# Antibody variants against a bacterial HTH cro/C1-type domain-containing protein

Target sequence: MGFTYSKLWKKLIDEGMSKTDLREKIKISPSTLAKMSKNQYVSMEILEKICIEFNCDISEILEFKNNENI

Starting antibody Fv, numbered sequentially along each chain: VH: QVQLVQSGAEVKKPGSSVKVSCKASGYTFTKYDIHWVRQAPGQGLEWMGEIYTLDGVTDYNQRFKGRVTITADESTSTAYMELSSLRSEDTAVYYCARVDDGETYALDIWGQGTLVTVSS VL: DIVMTQTPLSLSVTPGQPASISCRSSQSLLSFDGNTDLHWYLQKPGQSPQLLIYEISNRFSGVPDRFSGSGSGTDFTLKISRVEAEDVGVYYCMQMVDYPFTFGQGTKLEIK

The two are predicted to dock like this:
């Protein structure tokens, strides 16, 4: 149960970007990227920075899902 | 008990390749990423790269790019590091270690090390 | 690459006396998101490295409270308030802030 960033990973694929490309583009730490890869919590500031960079809404990055699928 | 157990020591010729295994037990393999670090005799530690065990994505130290390949097999809870085009300066102990992404973000459990000797 | 420089490279300490090891990075380790993933490891003779301190000052599970870490920016310190025989080995600082991750050269601690 909890948040997932699966929409973000799909958006990266659609734009031909790797997770490393994302990290370097928005200047987040390796530890923050690792947390996102495991669907852990990150600060709202990080999410805002991603939305600014991709010119998109939070709904295109973050999704809340039930425990059975993340 | 949480542990990482590595394959045994190897002696290799220059120009060949080596593949070291790292078997995890005592925890859920995909919840911790695997990193590889080496230590030449009498020298310090050098980070080689990592694999995100949940999705297989890798990042490598550019000093090794083109020669190192890190893989993982979730079904056997085992990570692998292959180093190709071996040179004498690749003689080292190779360690795998895991990272806890949720709290510590540090190499918290290490394998016992695998000595790879490259000699002509 | 971020260069991590440890001083001293070797020290010899009378049991029960304090020890202090410095680690300096070539650039600030404060990440945009407020994390400073600067860690300390001990490699005892014949063993794999073991985590002592993570994120500057947090003791890892099972690490005695005589070990402490401090610092910020580019300057970091590991202190042992009273050195014991089991503390012999090589101490490494490590940054996990930017790729490639890098270690200091190591500081060998001996009992005299």

All structures and outcomes here are computed from predicted interfaces rather than measured.

## CDR-L1 and CDR-H3

Problem: Light Asp33 hydrogen-bonds to target Ser29 and Thr32. True or false: the light Asp33→Leu variant and our baseline, the starting design, bind about equally?

Solution: False; predicted binding is far worse. The variant has no reliable placement on the target, plausibly because leucine cannot supply those hydrogen bonds.

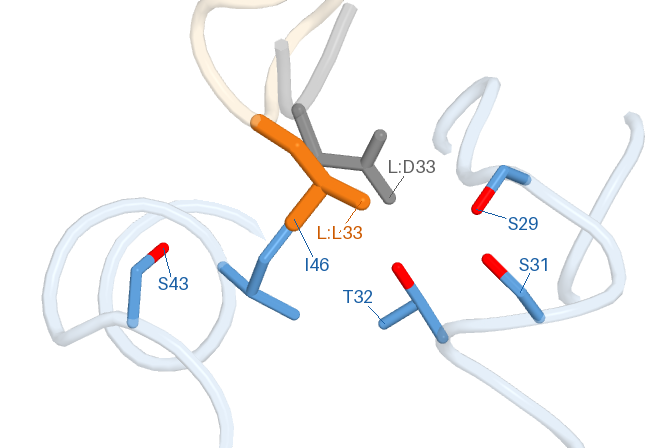
Light Asp33→Leu near target Ser29 and Thr32, with the old side chain gray, the new one orange and target residues blue. Here and below, any dashes link polar atoms that lie close in one sampled model; the description keeps to bonds found in a majority of the models.

Problem: Heavy Asp101 rests against target Ala34 and Lys38. Would you keep heavy Asp101→Ala or drop it?

Solution: Keep it; predicted binding improves, and this becomes the baseline. Alanine retains the Ala34 contact, while heavy Thr53 gains a hydrogen bond to target Lys38. A small, nonpolar side chain may fit this helix better.

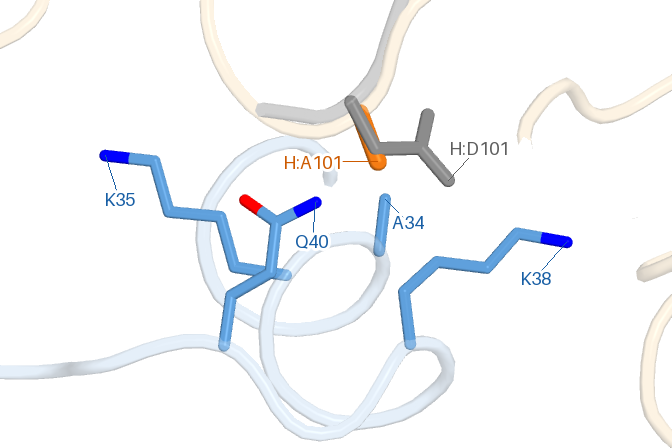
Heavy Asp101→Ala near target Ala34 and Lys38.

Problem: Heavy Tyr105 lies across target Pro30, Ser31 and Ala34. Does heavy Tyr105→Thr make the antibody stickier?

Solution: No, it is predicted to be far less sticky. Threonine reaches only target Ser31, probably being too short to cover the patch.

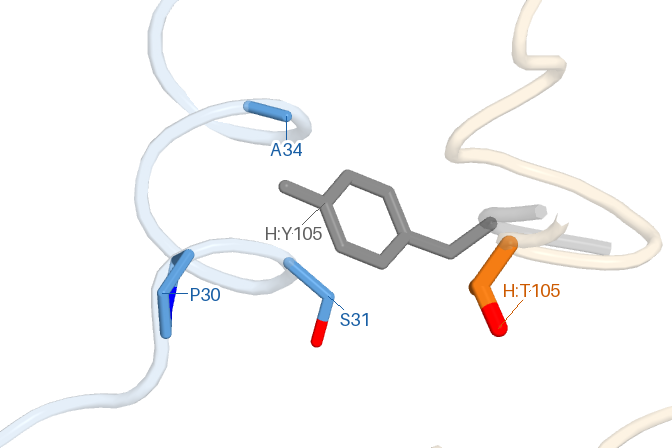
Heavy Tyr105→Thr near target Pro30, Ser31 and Ala34.

Problem: Does heavy Tyr105→Asn, replacing the ring over those same three residues, disrupt association?

Solution: No, modelled association is about unchanged, and the baseline stays. Asparagine only grazes target Ser31, and heavy Thr53 loses its hydrogen bond. New contacts may compensate: heavy Asp100 and the Gly102 backbone bond to target Gln40, and heavy Ala101 meets target Ser31.

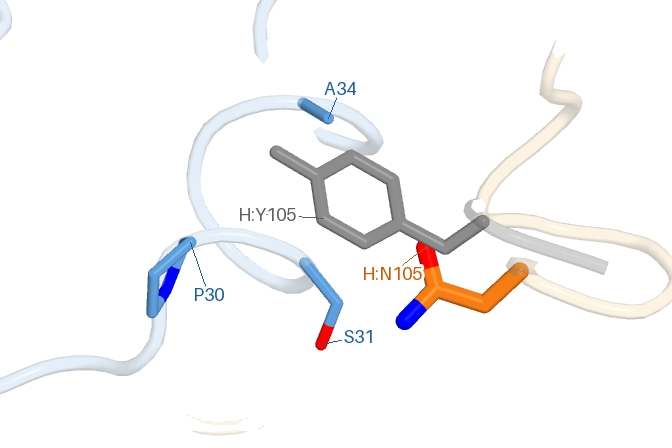
Heavy Tyr105→Asn near target Pro30, Ser31 and Ala34.

Problem: Heavy Ala101 touches target Ala34. Before we order heavy Ala101→Gln, does it hurt binding?

Solution: Yes, predicted binding suffers. Glutamine reaches both target Ala34 and Lys38, but heavy Val57 loses contact with target Lys19. The extra length may shift how the antibody sits.

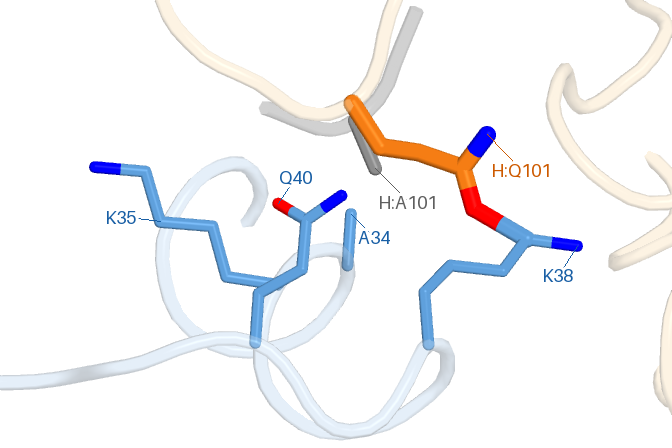
Heavy Ala101→Gln near target Ala34 and Lys38.

## Across the heavy-chain loops

Problem: Heavy Thr53 hydrogen-bonds to target Lys38. True or false: heavy Thr53→Ala binds about as well as the baseline?

Solution: False; computed binding is far worse. Alanine makes no lasting contact, and the heavy Thr30 backbone also loses its bond to target Lys38. New packing, of heavy Ala101 on that lysine and light Asp33 on target Ile46, apparently cannot replace the polar partners.

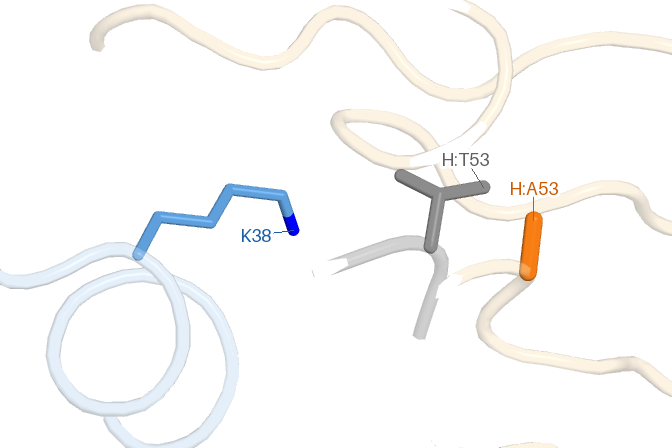
Heavy Thr53→Ala near target Lys38.

Problem: Heavy Lys31 only brushes target Lys38. Would you keep heavy Lys31→Ser?

Solution: Either way; predicted binding hardly shifts, and the baseline retains lysine. Serine's contact is just as faint, suggesting a peripheral position.

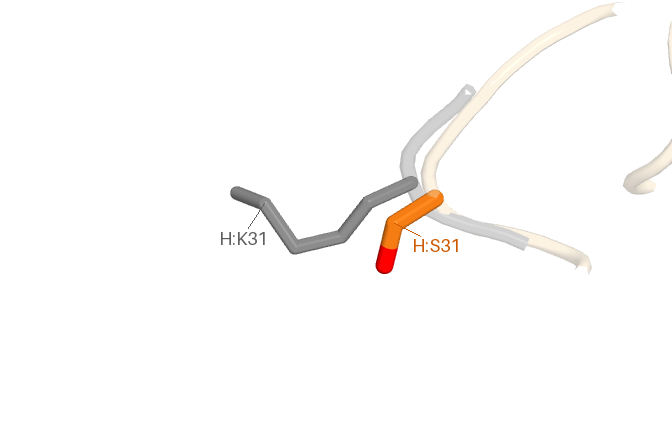
Heavy Lys31→Ser, with no target residue close enough to draw.

Problem: Heavy Gly102 skims target Lys35 and Gln40. Does heavy Gly102→Tyr make the antibody stickier?

Solution: No, it is modelled as about equally sticky, so glycine stays. Tyrosine leans on target Gln40 while heavy Leu54 loses contact with target Lys38, perhaps an even trade.

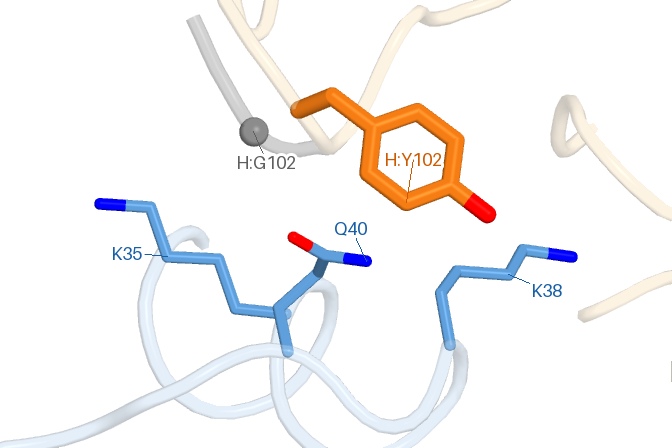
Heavy Gly102→Tyr near target Lys35, Lys38 and Gln40.

Problem: Heavy Val57 sits against target Lys19. Does heavy Val57→Tyr disrupt association?

Solution: No, predicted association improves, and the replacement joins the baseline. Tyrosine keeps that contact and hydrogen-bonds to target Thr20, including its backbone, while the heavy Gly102 backbone bonds to target Gln40. Tyrosine's reach and hydroxyl likely help, since valine's side chain cannot hydrogen-bond.

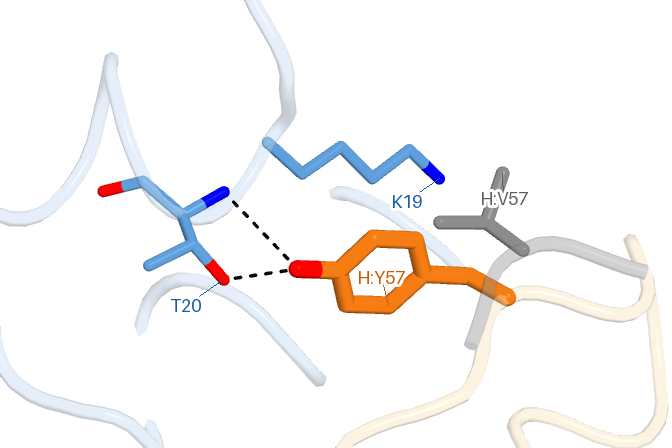
Heavy Val57→Tyr near target Lys19 and Thr20.

## Along target Ser29 to Lys38

Problem: Light Asp33 now hydrogen-bonds to target Ser29, its backbone, and target Thr32. True or false: light Asp33→Ser binds about as well as the baseline?

Solution: False; predicted binding is far worse, and no dependable bound arrangement emerges. Since polar serine fails as leucine does, the site seems to need aspartate's charge, reach or both.

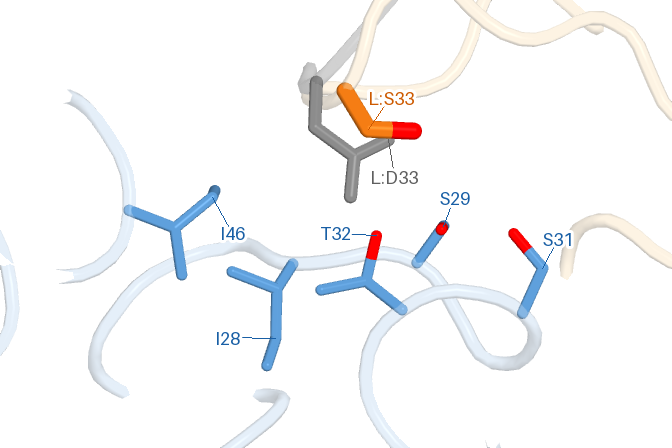
Light Asp33→Ser, laid onto the baseline's pose, near target Ser29 and Thr32.

Problem: Heavy Ala101 still rests on target Ala34. Would you keep heavy Ala101→Trp?

Solution: Drop it; computed binding suffers greatly. Tryptophan touches target Ser31 and Ala34, but heavy Tyr105 trades target Pro30 for Lys35. Heavy Tyr57 loses its bond to the target Thr20 backbone, and heavy Gly102 its bond to target Gln40. As with glutamine, bulk appears to displace other contacts.

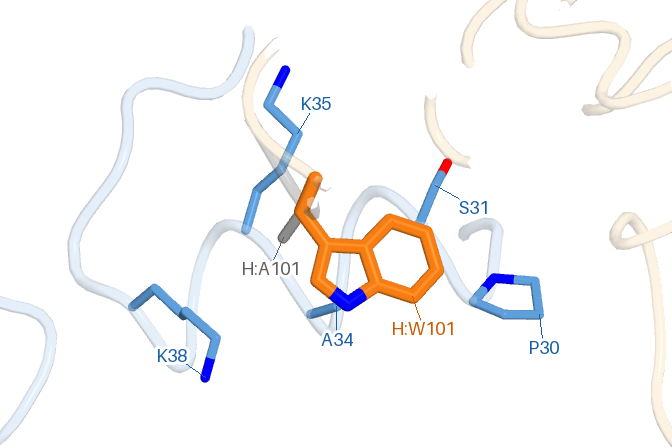
Heavy Ala101→Trp near target Pro30, Ser31, Ala34 and Lys35.

Problem: Heavy Asp33 forms a salt bridge with target Lys38. Does heavy Asp33→Ala make the antibody stickier?

Solution: No, it is predicted to be far less sticky. Its position on the target becomes uncertain, suggesting that the charge pair anchors the complex.

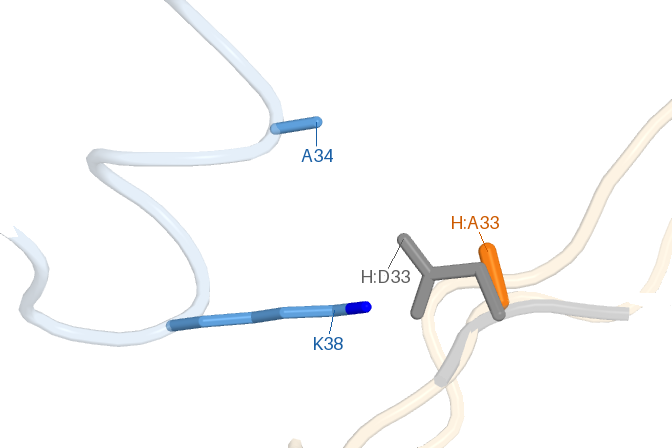
Heavy Asp33→Ala near target Ala34 and Lys38.

## The patch around target Pro30

Problem: Heavy Tyr105 covers target Pro30, Ser31 and Ala34. Does heavy Tyr105→Phe disrupt association?

Solution: No, predicted association is essentially unaffected, and tyrosine stays. Phenylalanine covers the same residues, so the hydroxyl looks dispensable.

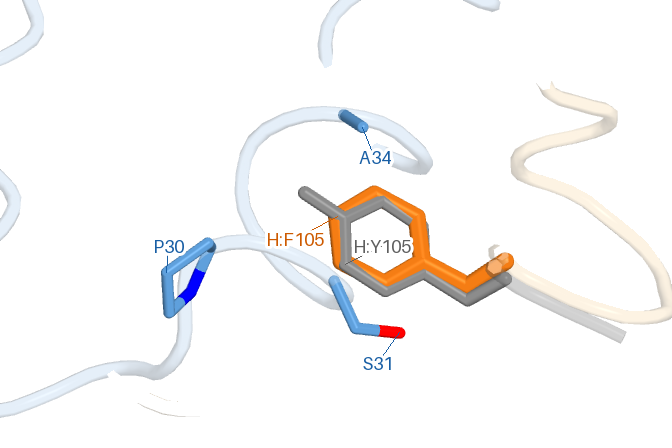
Heavy Tyr105→Phe near target Pro30, Ser31 and Ala34.

Problem: Heavy Tyr105→Met replaces the ring on that patch with a flexible chain. Before we order it, does it hurt binding?

Solution: Yes, modelled binding suffers. Methionine contacts only target Ser31. Heavy Asp59, heavy Gly102 and light Asn35 lose their hydrogen bonds to target Thr20, Gln40 and Ser31, respectively. Hydrophobicity alone seems insufficient.

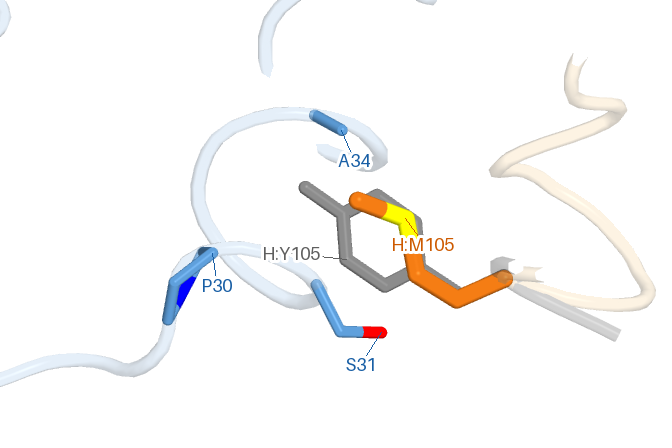
Heavy Tyr105→Met near target Pro30, Ser31 and Ala34.

Problem: Heavy Tyr105→Thr removes the ring from the same patch, now with heavy Tyr57 present. True or false: variant and baseline bind about equally?

Solution: False; predicted binding is worse. Threonine again meets only target Ser31, and heavy Thr53 loses its bond to target Lys38. Unlike asparagine, threonine brings no new contacts that might offset the loss.

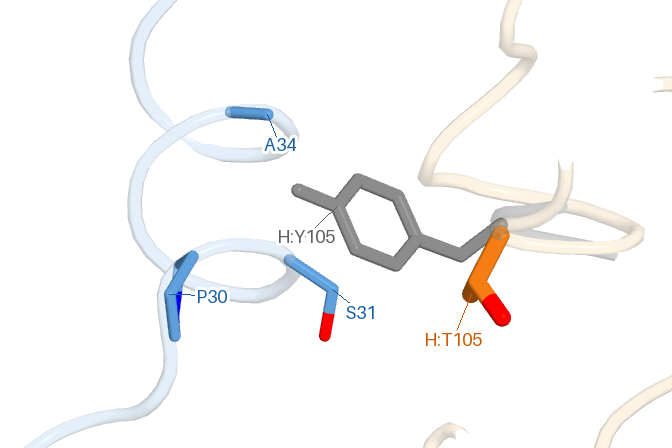
Heavy Tyr105→Thr near target Pro30, Ser31 and Ala34.

## CDR-H2 and target Lys38

Problem: Heavy Leu54 packs against target Lys38. Would you keep heavy Leu54→Asn?

Solution: Keep it; predicted binding improves. Asparagine preserves the packing and hydrogen-bonds to target Lys38 and the Ser37 backbone, while heavy Tyr52 bonds to the target Ala34 backbone. The amide seems to suit this polar spot, even though heavy Thr30 and Thr53 lose their bonds to target Lys38, and heavy Tyr57 its bond to the target Thr20 backbone.

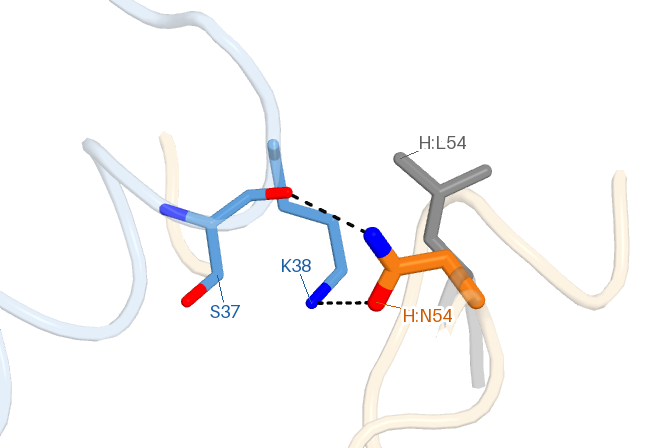
Heavy Leu54→Asn near target Ser37 and Lys38.

## The whole interface

The best design combines heavy Asp101→Ala, Val57→Tyr and Leu54→Asn. It is predicted to bind far better than the start, with moderate confidence in the modelled interface.

Its sequence: VH: QVQLVQSGAEVKKPGSSVKVSCKASGYTFTKYDIHWVRQAPGQGLEWMGEIYTNDGYTDYNQRFKGRVTITADESTSTAYMELSSLRSEDTAVYYCARVDAGETYALDIWGQGTLVTVSS VL: DIVMTQTPLSLSVTPGQPASISCRSSQSLLSFDGNTDLHWYLQKPGQSPQLLIYEISNRFSGVPDRFSGSGSGTDFTLKISRVEAEDVGVYYCMQMVDYPFTFGQGTKLEIK

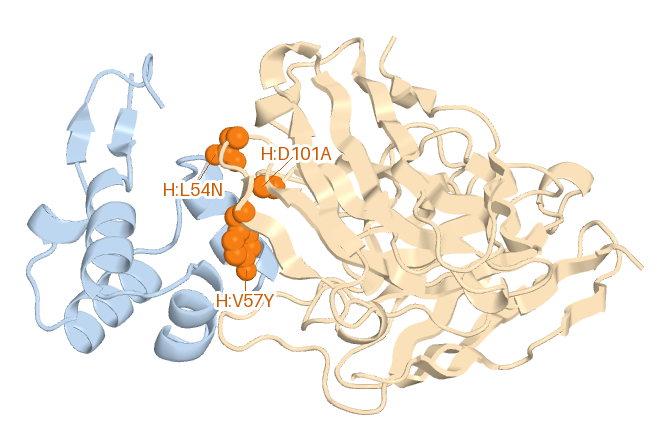
The final complex, with the target pale blue, the antibody pale orange and replaced side chains as orange spheres.

What does this target want? The predictions favor two acidic anchors: light Asp33 at target Ser29 and Thr32, and heavy Asp33 at target Lys38. They also favor side chains that both pack and hydrogen-bond: heavy Asn54 at target Ser37 and Lys38, and heavy Tyr57 at target Lys19 and Thr20. In CDR-H3, they favor small heavy Ala101 against target Ala34 and an aromatic ring at heavy 105 over target Pro30, although asparagine is tolerated there in an earlier baseline.

They argue against replacing either anchor, enlarging heavy 101, or using threonine or methionine at heavy 105. Alanine at heavy 53 is also costly, at least beside heavy Leu54. An added contact is no guarantee of better predicted binding, so weigh it against what is lost elsewhere.